Target, a PadR family transcriptional regulator: MTTKILKLTPLTEATYYTLLALNEPLHGYGIIKKVEEMTSGRLILAAGTLYGVLTSLQKYQLIELDHEEEDNKKKKVYRITPLGRDLLDYELRRLEEMVANGKRGVSK

Starting minibinder: DEEEEVREKMEELKEKLLEKYPGTAAEFFADLAYDMLDEEPFTPAQVEAFADEFEASVEAREKANQ

Backbone model:
Amino acid sequence: MTTKILKLTPLTEATYYTLLALNEPLHGYGIIKKVEEMTSGRLILAAGTLYGVLTSLQKYQLIELDHEEEDNKKKKVYRITPLGRDLLDYELRRLEEMVANGKRGVSK
Amino acid sequence: DEEEEVREKMEELKEKLLEKYPGTAAEFFADLAYDMLDEEPFTPAQVEAFADEFEASVEAREKANQ
């Protein structure tokens, strides 16, 4: 991972969950629904937020268009790249450290 | 027919967005709206709410790009 990609961390929740949702190929509305499902209704991505997240993730080659779904040319389908998965793994390790430290630091 | 009314409203939104905001942002929001209609039944009120959100989002994006 390059310095430019590491500067994206810590990820916003919108970016994190969008990237995580794209472990499977999804179109834009599918991403919104998947993120809503993963967060039990807590996070519902606004359209503008999703547009900005997808634009940024494509710019850094963390996601790509999935050309296997082009039978419907109006429906753009995205998926995570190996680089996107590396970033997701890096962020997950950071969050695991925070959780572990939090459990030890809380007086319960 | 509620489905036909929803489809008509979405076509009007798509035309308005593409006319006012030609570009990738407007195309994304129009495609997203059609994806929604393909996936779930929506009431006219829900479509109106999404239309307002989409237009606001497109406007903000185009303004930030200037």
């Amino acid at each position: 991972m390059t310095t430019k990609i590491l500067k994206l961390t810590p990820l916003t929740e919108a970016t994190y969950y969008t990237l995580l949702a794209l472990n499977e190929p999804l179109h834009g509305y599918g991403i919104i629904k998947k993120v809503e499902e993963m967060t039990s209704g807590r996070l519902i991505l606004a359209a503008g937020t999703l547009y900005g997240v997808l634009t940024s993730l494509q710019k850094y080659q963390l996601i790509e268009l999935d050309h296997e779904e082009e039978d419907n040319k109006k429906k753009k389908v995205y998926r995570i790249t190996p680089l996107g998965r590396d970033l997701l793994d890096y962020e997950l390790r950071r969050l695991e450290e925070m959780v572990a430290n939090g459990k030890r630091g809380v007086s319960k | 027919d509620e489905e036909e009314e929803v489809r008509e409203k979405m076509e009007e939104l798509k035309e308005k967005l593409l006319e006012k905001y030609p570009g990738t942002a407007a195309e994304f929001f129009a495609d997203l709206a059609y994806d929604m209609l393909d996936e779930e039944p929506f009431t006219p009120a829900q479509v109106e709410a999404f239309a307002d959100e989409f237009e606001a989002s497109v406007e903000a994006r185009e303004k930030a790009n200037q």

All structures and binding effects described here were computed, not measured.

## Variant 1: L32V/D35G

L32V/D35G, in binder helix 2, was strongly favored by the calculation and became the baseline. Leu32 had packed against target Gly28, Tyr29, Ile32 and Ala47; the smaller valine kept Ile32 and Ala47. Asp35 had touched target His27 and Lys75, whereas glycine only grazed Tyr29. Binder Glu39 and Glu40 lost polar contacts, but Phe28 reached target Gly28 and Ala47, and Glu27 formed a salt bridge with target Lys76. Together, the smaller residues may have let the helix sit closer.

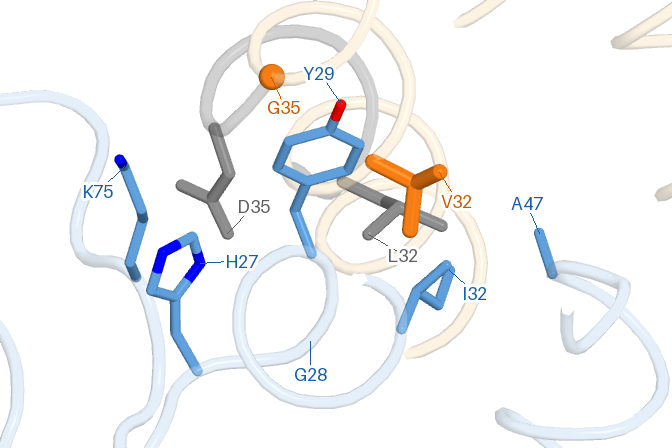
L32V/D35G near target His27, Tyr29, Ile32 and Ala47, with old side chains gray, new ones orange and target residues blue. These views use one predicted model apiece and draw its polar contacts as dashes; the description keeps to bonds found in a majority of the models.

## Variant 2: F28Y/D31S

F28Y/D31S, in helix 2, was predicted to diminish binding sharply, and no reliable complex emerged. Phe28 had lain against target Gly28, Ala47, Leu50, Tyr51 and Leu54. Asp31 had hydrogen-bonded to target His27 and the backbone of Gly28 and Tyr29, at the start of a helix, where carboxylates are generally well suited. Serine may have missed these bonds, or the tyrosine hydroxyl may have fitted the nonpolar patch poorly.

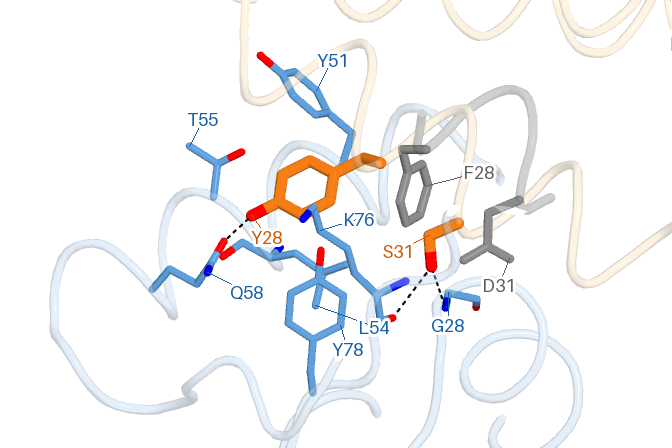
F28Y/D31S near target Gly28, Tyr51 and Leu54.

## Variant 3: D31L/F54Q

D31L/F54Q was expected to reduce affinity greatly. The binder could not be placed with confidence. Leucine could not supply the hydrogen bonds of Asp31, and polar glutamine replaced a helix 3 ring that had covered target Ala47, Gly48 and Tyr51. Either loss could have been responsible.

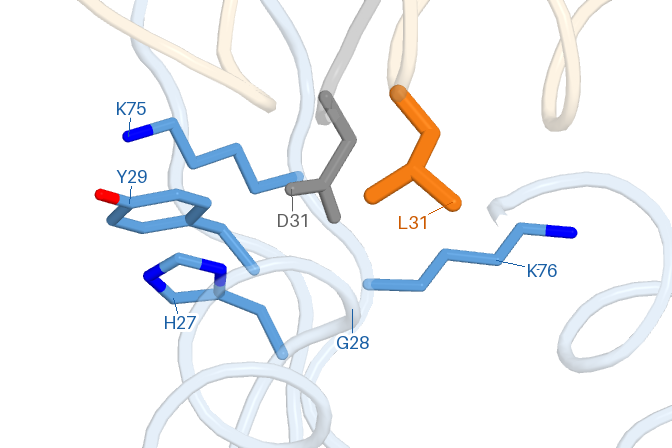
D31L beside target His27, Gly28 and Tyr29.

## Variant 4: F28M/F50M

The calculation strongly disfavored F28M/F50M and gave no dependable pose. Flexible methionines replaced Phe28, on the patch around target Tyr51, and Phe50, which had reached target Ala47 from helix 3. Removing both rings at once may have loosened the binding face.

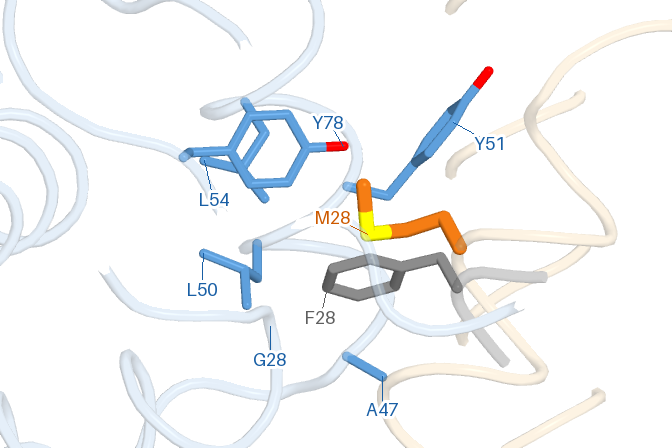
F28M with target Ala47, Leu50, Tyr51 and Leu54.

## Variant 5: M36K/E48Q

M36K/E48Q was predicted to boost binding and was carried forward. Lys36 in helix 2 rested on target Tyr29, as methionine had, while binder position 48 in helix 3 made no lasting contact before or after. Binder Glu27 added packing against target Lys76. Both mutations made the acidic binder less negative, but the contacts did not clearly explain the gain.

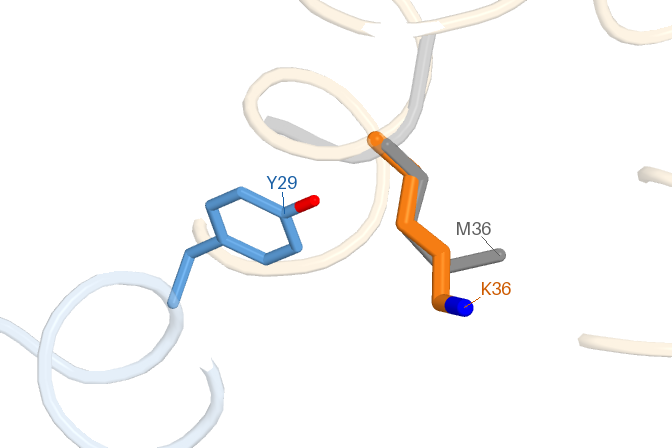
M36K beside target Tyr29.

## Variant 6: F28M/F50M

On the new baseline, F28M/F50M was again expected to reduce affinity substantially. Met28 kept the phenylalanine's contacts except target Ala47, and Met50 also lost Ala47. Binder Thr24 and Ala25 no longer hydrogen-bonded to target Tyr51. Leaving Ala47 without either ring may have contributed.

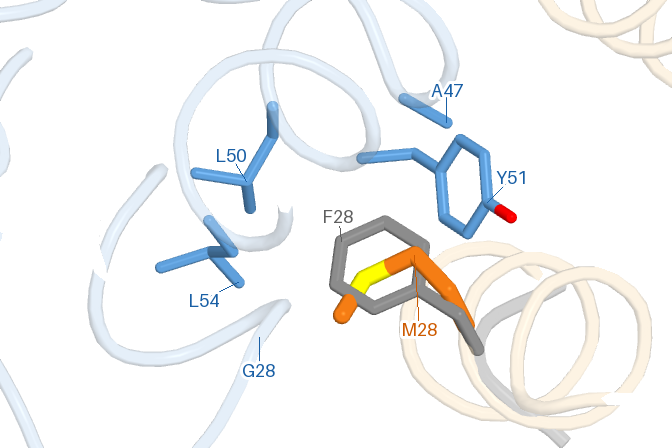
F28M with target Gly28, Ala47, Leu50 and Tyr51.

## Variant 7: D31E/E39N/F54K/R61K

D31E/E39N/F54K/R61K was heavily disfavored by the calculation, and its placement was uncertain. It lengthened Asp31 and put a charge in place of the Phe54 ring. It also replaced Glu39 in helix 2, which had bonded to target Tyr29 and Lys33, and Arg61 in helix 3, which had touched target Gly52 and Thr55. No single cause could be separated.

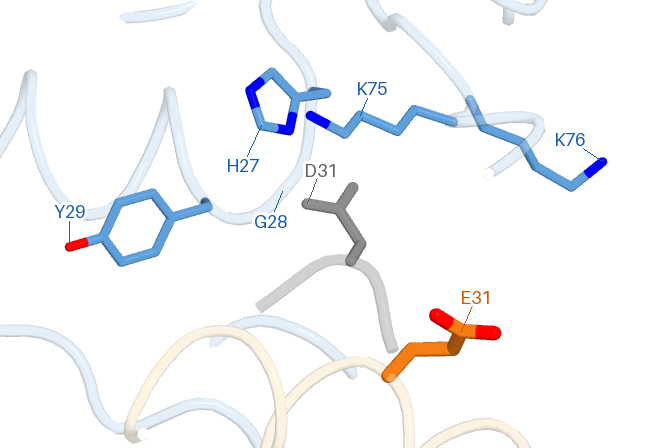
D31E laid onto the baseline pose, near target His27, Gly28 and Tyr29.

## Variant 8: A25Y/E27D

A25Y/E27D, early in helix 2, was predicted to diminish binding. Tyr25 still touched target Tyr51 but lacked alanine's backbone hydrogen bond to it. Asp27 lost the salt bridge to target Lys76, though it also avoided the like charge of Glu68. Binder Thr24 and Arg61 gained packing on target Tyr51 while Phe54 lost it, suggesting a shifted fit.

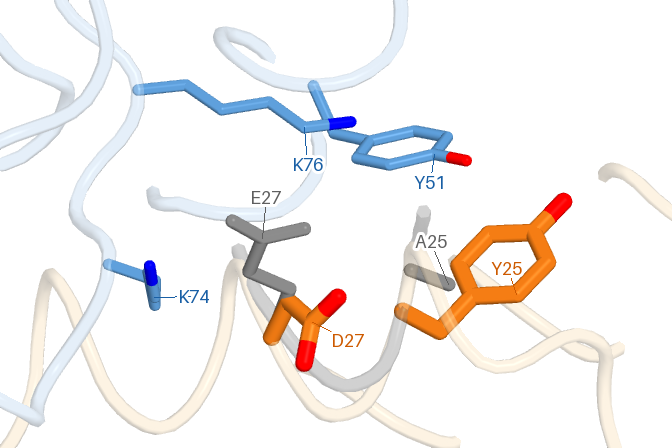
A25Y/E27D near target Tyr51, Lys74 and Lys76.

## Variant 9: F54I/R61K

F54I/R61K, in helix 3, was expected to reduce affinity markedly and yielded no trustworthy complex. The mutations preserved hydrophobicity and charge, so side-chain shape probably mattered along the target helix running from Ala47 to Thr55.

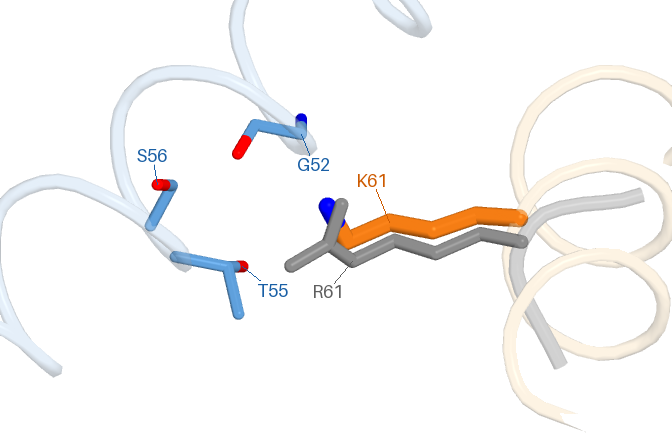
R61K laid onto the baseline pose, near target Gly52, Thr55 and Ser56.

## Variant 10: F28M/D31E

F28M/D31E was strongly disfavored by the calculation, with the binding mode unresolved. Glutamate kept the charge of Asp31, but its extra methylene may have misaligned the carboxylate with target His27 and the adjoining backbone. The effect of losing the Phe28 ring was not isolated.

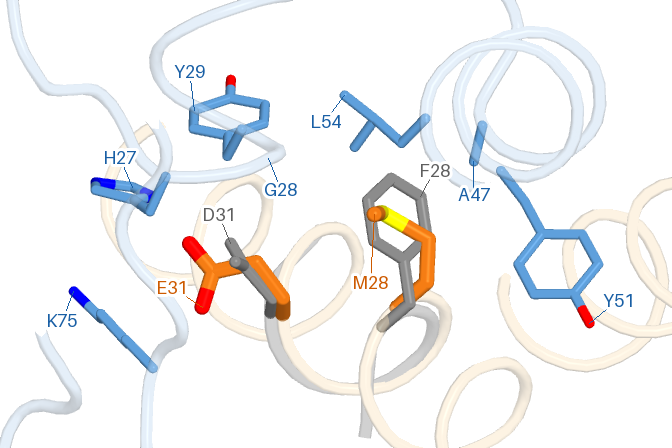
F28M/D31E with target His27, Gly28, Tyr29 and Tyr51.

## Variant 11: V32K/G35M/F54T/R61L

V32K/G35M/F54T/R61L was predicted to diminish binding severely and could not be positioned reliably. Lysine brought charge where Val32 had met nonpolar target Ile32 and Ala47, and methionine added bulk near target Tyr29. In helix 3, the Phe54 ring and Arg61 charge were removed. Crowding and lost packing were both plausible causes.

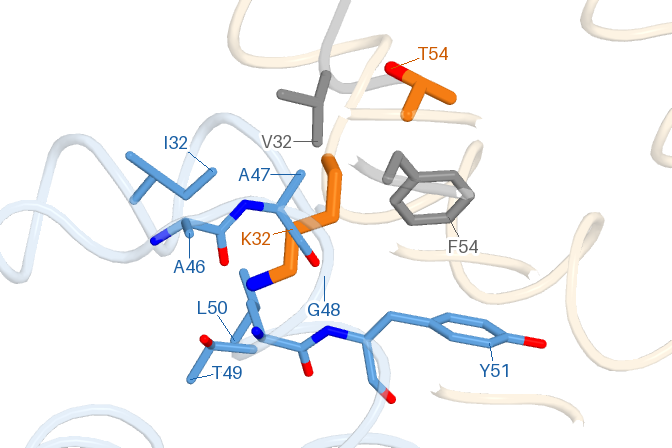
V32K/F54T laid onto the baseline pose, near target Ile32, Ala47 and Gly48.

## Variant 12: D31K/V32A

D31K/V32A was expected to reduce affinity greatly, and no credible pose was found. Lysine reversed the charge of Asp31 and could not accept its hydrogen bonds from the target backbone. Alanine probably also offered less surface than valine to target Ile32 and Ala47.

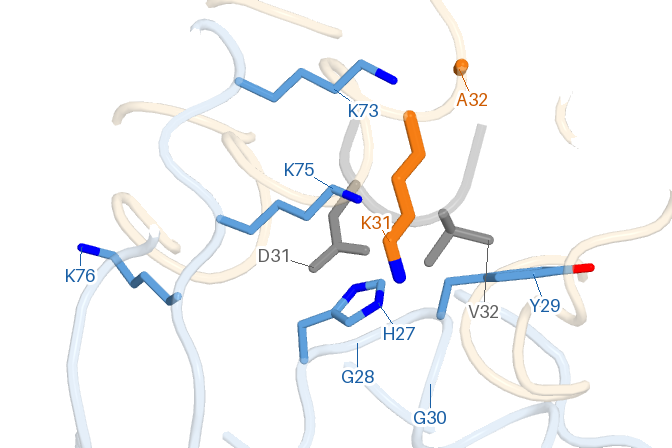
D31K/V32A laid onto the baseline pose, near target His27, Gly28 and Tyr29.

## Variant 13: F28M/G35P/D38E/R61K

The calculation heavily disfavored F28M/G35P/D38E/R61K, leaving the complex ill defined. Gly35 had only brushed target Tyr29, but proline there may have distorted helix 2. Asp38 had made no persistent contact, whereas Phe28 and Arg61 had both packed against the target, so their replacement could also have contributed.

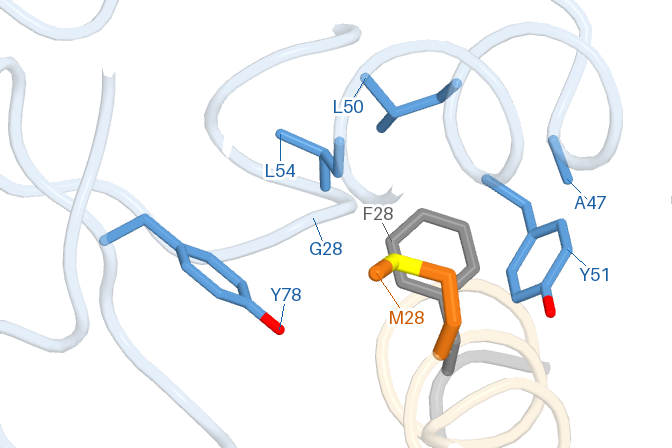
F28M near target Gly28, Leu50, Tyr51 and Leu54.

## Variant 14: E27P/F54L

E27P/F54L was predicted to diminish binding sharply and gave no reliable placement. Proline removed the partner of target Lys76 and may have strained helix 2. Leucine, although nonpolar, lacked the flat face that Phe54 had presented to target Ala47, Gly48 and Tyr51.

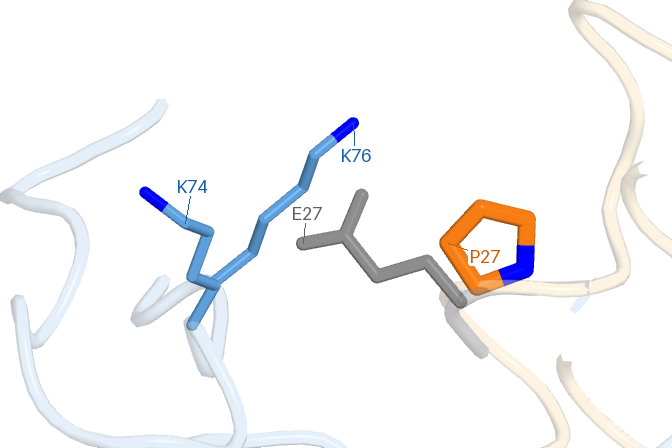
E27P beside target Lys74 and Lys76.

## Variant 15: A25V/E27D

A25V/E27D was expected to reduce affinity substantially. Val25 touched target Tyr51 without the former backbone hydrogen bond, and Asp27 lost contact with target Lys76. Binder Asp31 and Glu39 also lost hydrogen bonds to target Tyr29, although Glu40 gained one. Bulk at position 25 may have displaced helix 2.

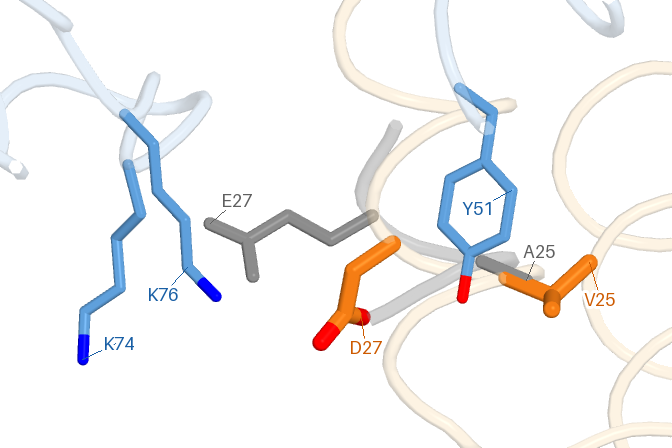
A25V/E27D near target Tyr51, Lys74 and Lys76.

## Variant 16: D31S/F54Q

D31S/F54Q was strongly disfavored by the calculation, and its pose remained uncertain. Neutral polar residues apparently could not replace both the carboxylate at target His27 and the ring over target Ala47 and Gly48.

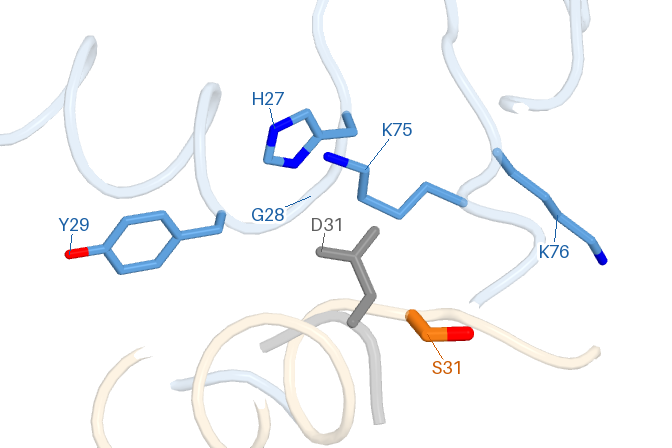
D31S beside target His27, Gly28 and Tyr29.

## Variant 17: E27N/F50Y

E27N/F50Y was predicted to diminish binding. Tyr50 packed against target Ala47 as phenylalanine had, while neutral Asn27 lost the salt bridge to target Lys76. That loss was the likelier cause, though a cost from the added hydroxyl could not be excluded.

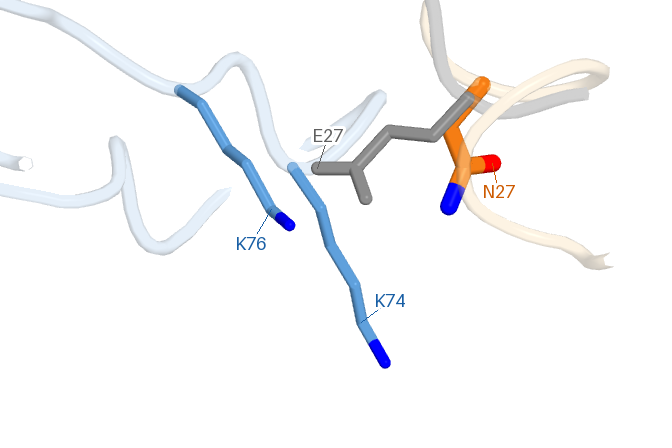
E27N beside target Lys74 and Lys76.

## Variant 18: E27D/F28M/S57Q/R61F

E27D/F28M/S57Q/R61F was expected to enhance affinity greatly and became the baseline. Here Asp27 retained the salt bridge to target Lys76, and Met28 kept target Gly28, Leu50 and Tyr51 while releasing Ala47 and Leu54. In helix 3, Gln57 preserved serine's packing on target Gly48 and added a hydrogen bond to its backbone. Phe61 covered target Tyr51 as well as Gly52 and Thr55, which arginine had touched. Target Tyr51 traded its hydrogen bonds with binder Thr24 and Ala25 for one with Glu62. Because E27D and F28M had previously appeared only in disfavored variants, the helix 3 mutations plausibly drove the gain, but none of the four was tested alone.

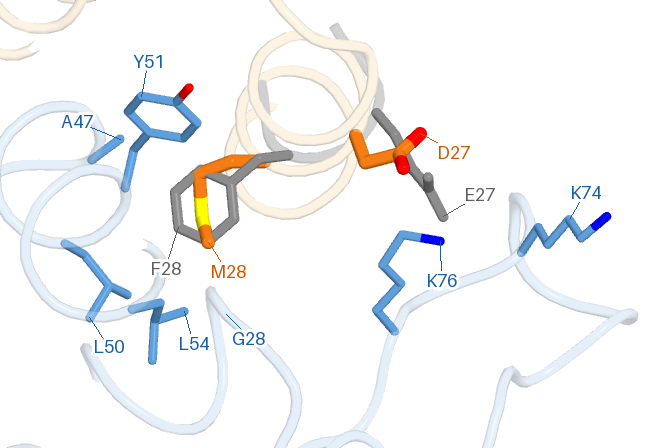
E27D/F28M with target Gly28, Leu50, Tyr51 and Lys76.

## Final design and target preferences

Variant 18 was the best overall and was strongly favored over the start by the calculation. It carried E27D/F28M/L32V/D35G/M36K/E48Q/S57Q/R61F and had a confidently predicted interface.

Final sequence: DEEEEVREKMEELKEKLLEKYPGTAADMFADVAYGKLDEEPFTPAQVQAFADEFEAQVEAFEKANQ

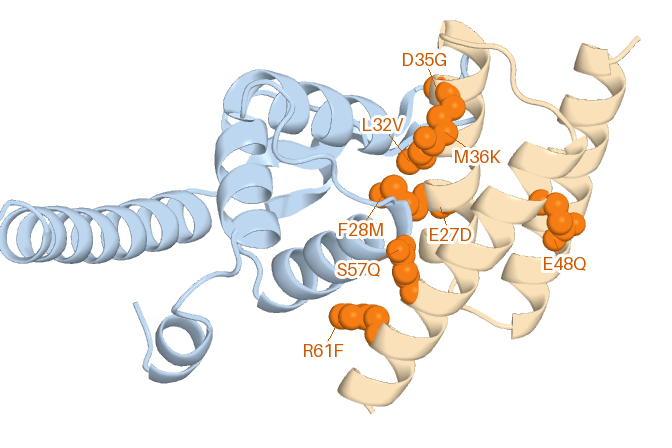
The final complex, with the target pale blue, the binder pale orange and side chains that differ from the start as orange spheres.

All mutations came in groups, so preferences at single positions were inferred. On binder helix 2, the predictions favored aspartate at 31 for target His27 and the Gly28–Tyr29 backbone, acids at 27 and 39 for target Lys76 and Lys33, and a nonpolar side chain at 28, either phenylalanine or, in the final context, methionine. Small residues suited positions 25, 32 and 35. On helix 3, they favored phenylalanines at 50, 54 and 61, whose flat rings could cover target Ala47, Gly48, Tyr51 and Gly52, with hydrogen-bonding side chains at 57 and 62.

The predictions argued against replacing binder Asp31 or Phe54, even conservatively, since every such variant lacked a reliable pose. They also disfavored variants with a larger residue at 25, no charge at 27, lysine at 32 or proline in helix 2.